The starting design is a nanobody that lies against an aminoglycoside phosphotransferase domain-containing protein from leotiomyceta, using its CDR loops and part of its framework. All structures and outcomes here are computed predictions about the interface, not measurements.

The target, possibly one domain of the protein: MDHLPGDNYIYIRGSLAASLPCQLATVKSLARFFAQSWLNARPIDPAQVSTTVNECVAMFHHLSNDLPSRFKSHATQLQGILPMLRSGEHPVVLTHGDLNEMNILVDHASGKITGVVDWAEASFQPFGFTLYALDNALGSMGPDGWEYFDNADYLRNEFWSTFSRLVGGLSKPVMESIRLARVAGLLIRYGTNYNKDFRGMIGVRDSSDASLRYLDALLSD

The starting nanobody: QVQLQESGGGLVQPGGSLRLSCAASGSISGFVFMGWYRQAPGKQRELVAAILSDGSTKYADSVKGRFTISRDNAKNTVYLQMNSLKPEDTAVYYCTAKAAGDPPPYWGQGTQVTVSS

A model of the two together, with the target as the first chain:
């Protein structure tokens, strides 16, 4: 059995953070990964779009009703994704389903992403539900809470500049819809006990669950 | 939830050895990895060694051949054997553990290792 080159990002993230060129290579190759996902979007089929929209309606309703109150305003904003999915301006894409730092392989010398592993949870979802992977390239959870890298703002800007260039530019409404999709992905991943696919959710996390610390750190505003 | 407690740090001369222990308050068999990070003053925290759920190990290049990570599931403990210590190994060593899924990693309080004449 052949193994992909590179090391799991979680193991080398700290050493990569000492090298801005390596950090840049990581976020730029992550932008290329997401751009490929965007450009290979599933063709618009009204039945497929309707199915995705219905699943999102149910999920966003569940989140807005049952999340701890400090997150409910974020959940109610997710409704803004639905018109963009219906129009096809926000594509439905094949998503990894669990694009965490253990599933991303990186070359330790260059910082370039060399592979993505463990696709067992892959499904079709709105673009952006796995953008927490970008957040994990900009910082990590330390002993005293979330810790951004020194260059996080610069790296974030390089990611979005690279992504936008690769997909041919993005309008403001599309960028806002992507921002909301990132919020949805965060709420699903860190706010629920069942993170495989949102149709299978068992319930939301209660206010004492430590995973909510990711939401406290990563949700703007 | 799970608490991690490090022990075994201290002062040692260059070329010496120390064995760090990390006792967990609960079973460690469900973690996707356990390991050791270290942080010297003014530097970023870096991975030293990790042991994965399948038993495979990872090491920072700077410690390969000198450090060995192991675990004892019956005692819920992870060990770091540190041989041929150098002044550059001086740091606070933190035990960490990551469960499957989305909980944040657990961290110990840290134990000081000082390598000095």

Numbering is sequential along each chain, not an antibody scheme. The binder's Phe33, Leu47, Leu52 and Lys58 gather around target Tyr11, while its Val32 meets target Met102. In CDR3, Asp102 forms salt bridges with target Arg189 and Arg205. Framework residues Arg45 and Trp107 rest on target Pro143. Every edit below is to the binder.

Would skipping Pro103→Gly mean missing a better binder?

Result: Yes, predicted binding improves, and this variant becomes the running best. Either residue only grazes target Ser211 and Tyr214, but neighbouring Pro104 gains contact with target Met141. Glycine's flexibility may let CDR3 settle differently.

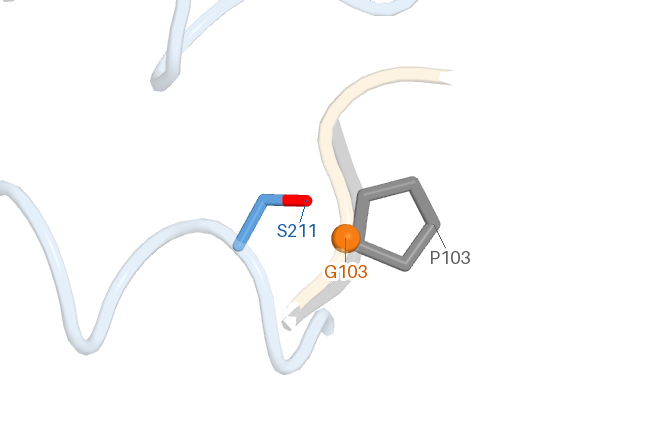
Pro103→Gly near target Ser211, with the old side chain gray, the new one orange and target residues blue. These views use one predicted model apiece and draw its polar contacts as dashes; a bond that most other predictions lack is treated as absent in the text.

Do Asp102→Leu and Pro104→Met give the target a stronger partner?

Result: No, a far weaker one is predicted, with no reliable pose. Leucine cannot reproduce aspartate's salt bridges to target Arg189 and Arg205, and methionine replaces a rigid ring resting on target Met141, Ala210 and Tyr214. Either edit could be responsible.

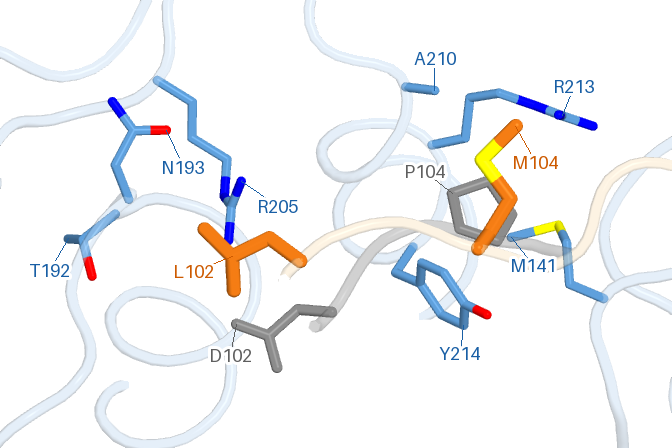
Asp102→Leu and Pro104→Met, overlaid on the earlier pose near target Met141, Arg205 and Tyr214.

Do Lys98→Arg and Asp102→Asn affect binding?

Result: They seem to: predicted binding weakens. Neutral Asn102 hydrogen-bonds to target Arg189, but both of aspartate's salt bridges go. Where lysine touched target Ile10, Arg98 pairs with target Glu101 and brings positive charge near Arg189, probably a poor exchange overall.

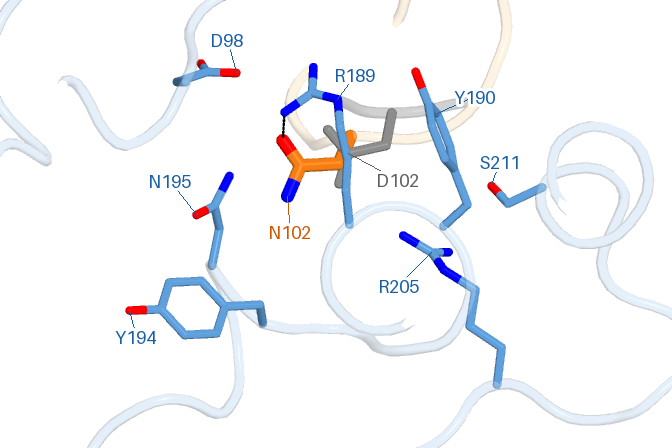
Asp102→Asn near target Asp98, Arg189 and Arg205.

Would Gly103→Phe compromise the binder's hold?

Result: Yes, the modelled hold loosens. The new ring reaches target Ala210, but binder Pro104 trades target Met141 for Ser211, suggesting that the bulk displaces the loop.

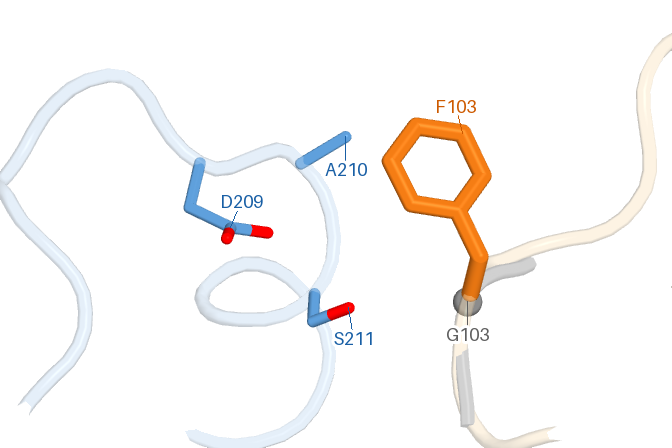
Gly103→Phe beside target Asp209, Ala210 and Ser211.

Would passing over Asp102→Asn, Pro104→Trp and Pro105→Lys cost us a better binder?

Result: No, predicted binding falls sharply, and the model cannot place the binder with confidence. The salt-bridging acid goes, along with both prolines that lay against target Met141, so the cause cannot be narrowed down.

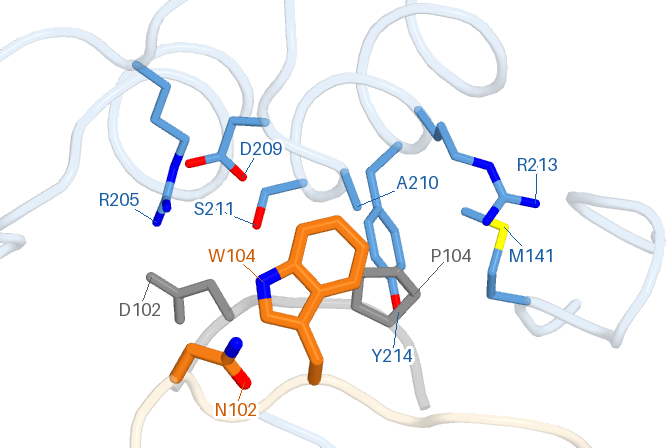
Pro104→Trp and Asp102→Asn, overlaid on the earlier pose near target Met141, Arg205 and Tyr214.

Do Leu52→Phe and Asp102→His make a stronger partner than the running best?

Result: No, the prediction is much weaker and the pose uncertain. Histidine offers the target's arginines no negative charge, and phenylalanine may crowd the spot where CDR2's leucine met target Tyr11.

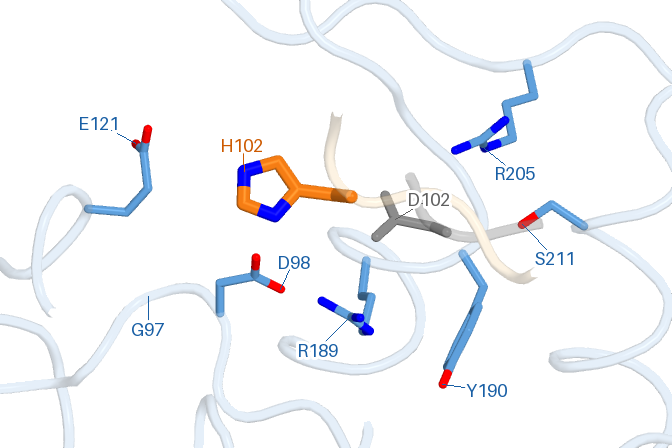
Asp102→His near target Asp98, Arg189 and Arg205.

Does Val32→Gly, in CDR1, change how the binder binds?

Result: It appears to: predicted binding weakens greatly, leaving no dependable pose. Valine sat against target Met102. Removing its side chain gives up that hydrophobic contact and may also loosen the loop.

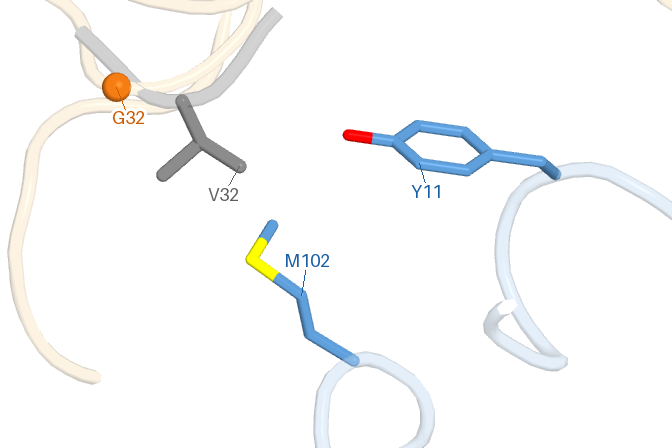
Val32→Gly near target Tyr11 and Met102.

Are Ser56→Gly, Pro104→Val and Pro105→Phe likely to compromise the hold?

Result: Unlikely; the predicted hold tightens greatly, making this the running best. The pose shifts. Val104 lies against target Ser211 and Tyr214, while Phe105 reaches target Ile10 and hydrogen-bonds through its backbone to Tyr214. Proline lacks a backbone NH, so replacing it may help make that bond possible.

Both prolines had touched target Met141, which binder Trp107 now covers, and binder Phe33 gains target Met102. Position 56 in CDR2 has no steady contact before or after, though the credit cannot be divided among the edits.

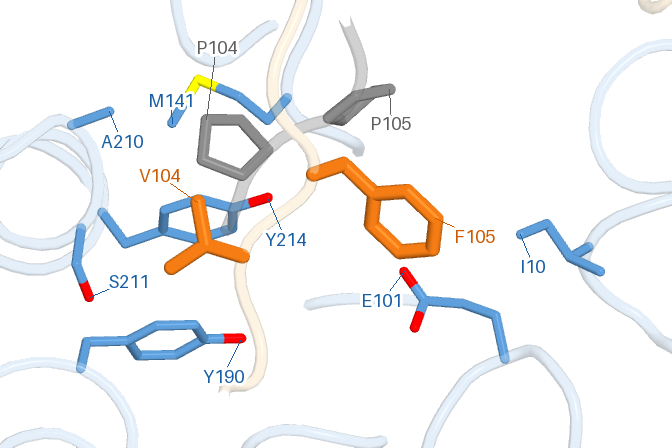
Pro104→Val and Pro105→Phe among target Ile10, Met141, Ser211 and Tyr214.

Would leaving out Lys58→Leu, Asp102→Gln and Phe105→His mean overlooking a better binder?

Result: No, computed binding drops steeply and no convincing pose emerges. The edits remove the charges behind Lys58's salt bridge to target Asp7 and Asp102's to target Arg205, and substitute a more polar ring for the one on target Ile10.

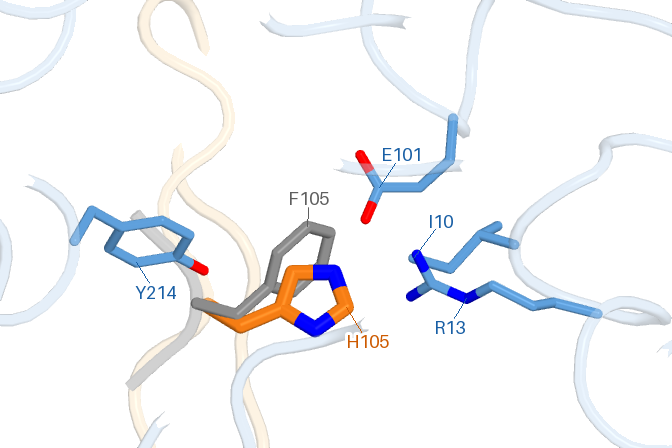
Phe105→His near target Ile10, Glu101 and Tyr214.

Do Phe33→Lys and Ala50→Ser offer the target a stronger partner?

Result: No, a much weaker one is expected, without a settled pose. Phe33 covered target Ile10 and Met102, and Ala50 touched target Tyr11. Charged and polar replacements probably suit this hydrophobic patch poorly.

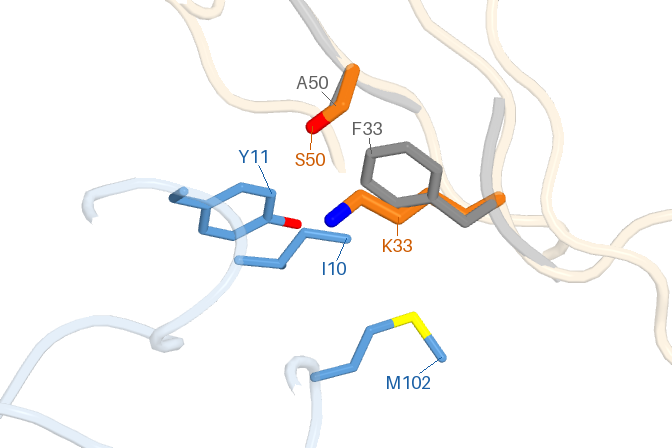
Phe33→Lys and Ala50→Ser, overlaid on the earlier pose near target Ile10, Tyr11 and Met102.

Do Gly101→Arg, Asp102→Asn and Val104→Met make a difference to binding?

Result: They seem to: predicted binding is far weaker. Arg101, like the glycine, hardly reaches the target. Asn102 exchanges the salt bridge to target Arg205 for a backbone hydrogen bond to Arg189. Met104 adds contact with target Ala210, but binder Trp107 leaves target Met141. The lost charge pairing is one plausible cause.

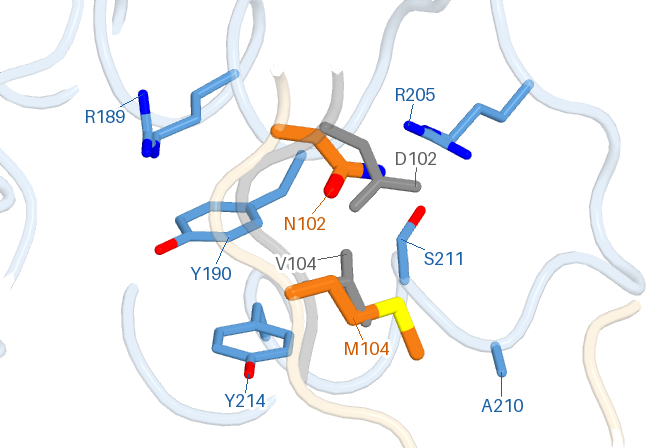
Val104→Met and Asp102→Asn near target Arg189, Arg205, Ala210 and Tyr214.

Would Leu52→Pro and Val104→Leu weaken the hold?

Result: Probably; the modelled hold slackens. Position 52 only brushes the target either way, though proline could strain CDR2. Leu104 keeps valine's contacts and adds target Tyr190, yet binder Asp102 loses its salt bridge to target Arg205, perhaps because the loop moves.

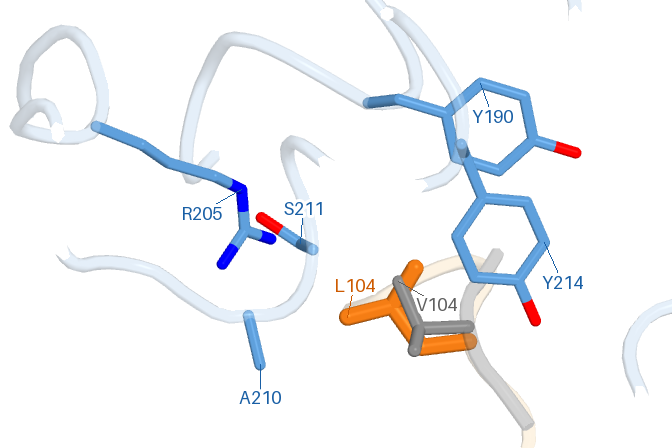
Val104→Leu near target Tyr190, Arg205, Ser211 and Tyr214.

Would dropping Lys58→Tyr and Gly103→Pro mean missing a better binder?

Result: Yes, predicted binding improves, and both edits enter the running best. Tyr58 gives up lysine's salt bridge to target Asp7, but stays against target Tyr11 and adds a hydrogen bond to its backbone. Pro103 nestles against target Arg189 and Tyr190, which glycine only skimmed. This reverses the first edit, so proline may fit the shifted pose better, although Tyr58 could account for the gain.

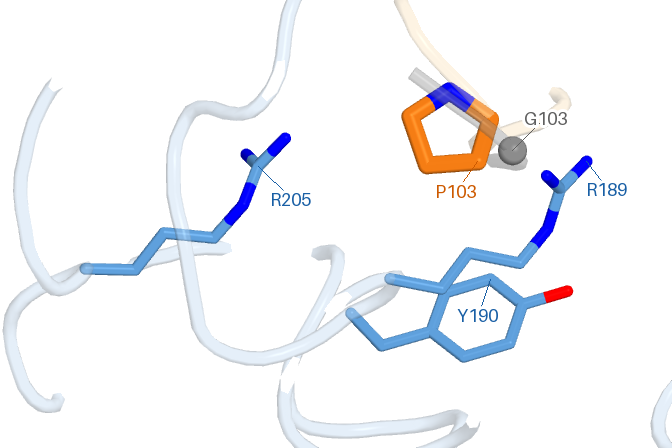
Gly103→Pro beside target Arg189, Tyr190 and Arg205.

Does Tyr58→Val produce a stronger partner than the running best?

Result: No, a weaker one is predicted. Valine still touches target Tyr11 but loses the hydrogen bond to its backbone, suggesting that tyrosine's reach and hydroxyl matter. Binder Trp107 also loses target Met141, and new contacts from binder Phe33 and Phe105 do not compensate.

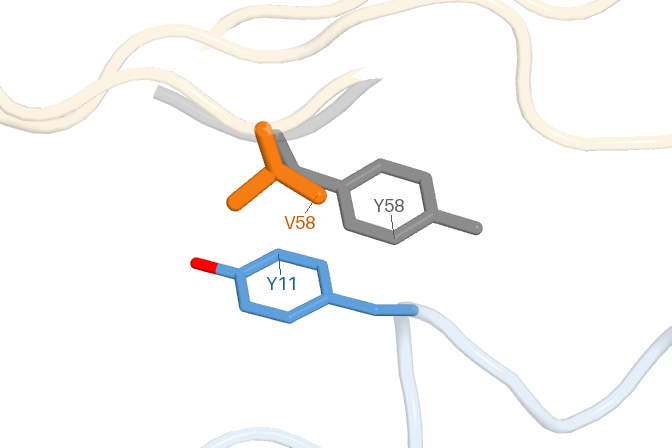
Tyr58→Val beside target Tyr11.

Do Tyr58→Leu, Lys98→Arg and Phe105→Tyr alter binding?

Result: Apparently so: computed binding weakens sharply. Leu58 and Tyr105 stay on target Tyr11 and Ile10 respectively, but the hydrogen bonds to target Tyr11 and Tyr214 disappear. Arg98, replacing a lysine with little contact, pairs with target Asp98 but approaches the like-charged Arg189. Any of these changes could contribute.

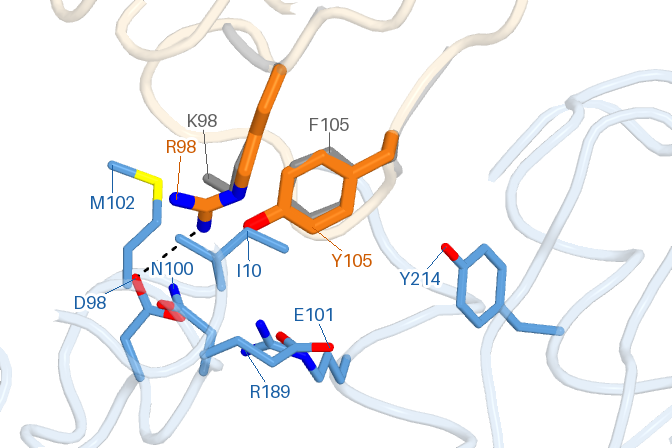
Phe105→Tyr and Lys98→Arg near target Ile10, Asp98, Arg189 and Tyr214.

Is Phe105→Pro likely to compromise the hold?

Result: Yes, severely in the prediction, which finds no trustworthy pose. Proline has neither the aromatic ring that met target Ile10 nor a backbone NH to offer target Tyr214. The starting design tolerated proline here, but the reshaped interface seems to depend on phenylalanine.

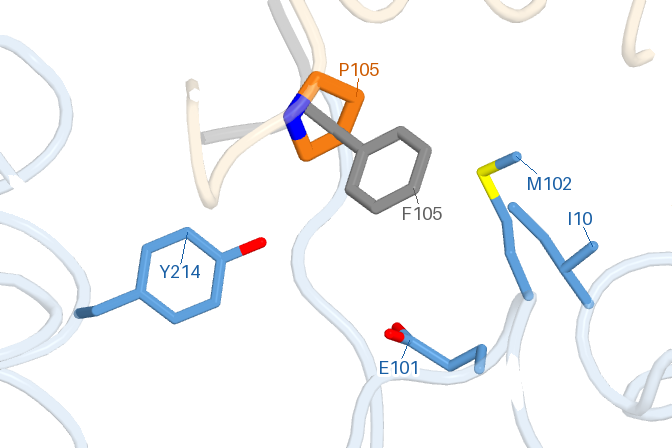
Phe105→Pro near target Ile10, Met102 and Tyr214.

The best design overall carries Ser56→Gly, Lys58→Tyr, Pro104→Val and Pro105→Phe, with proline restored at 103. It has a confidently modelled interface and is predicted to bind far better than the start.

Its sequence: QVQLQESGGGLVQPGGSLRLSCAASGSISGFVFMGWYRQAPGKQRELVAAILSDGGTYYADSVKGRFTISRDNAKNTVYLQMNSLKPEDTAVYYCTAKAAGDPVFYWGQGTQVTVSS

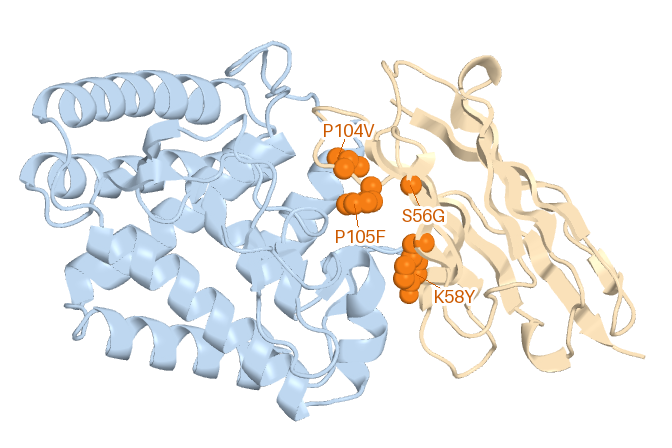
The final complex, with the target pale blue, the binder pale orange and side chains that differ from the start as orange spheres.

The predictions favor hydrophobic cover for the target's Ile10, Tyr11 and Met102, supplied by binder Val32, Phe33, Leu47 and Phe105, with Tyr58 adding a hydrogen bond to Tyr11's backbone. In CDR3, they favor compact Pro103 and Val104 against the target's helical residues Arg189, Tyr190, Ser211 and Tyr214, followed by a phenylalanine at 105 whose backbone bonds to Tyr214. Framework Trp107 and Arg45, never edited, hold the target's Met141 to Pro143 stretch and Glu147.

They also favor keeping binder Asp102, with a caveat: every variant replacing it fares worse, but none changes it alone, and its salt bridges are not among the final design's contacts. The changes to avoid, on these predictions, are glycine at 32, phenylalanine at 103, valine in place of Tyr58 and a return to proline at 105. Less certainly, since they come with other edits, so are polar residues at 33 and 50, arginine at 98 and larger side chains at 104.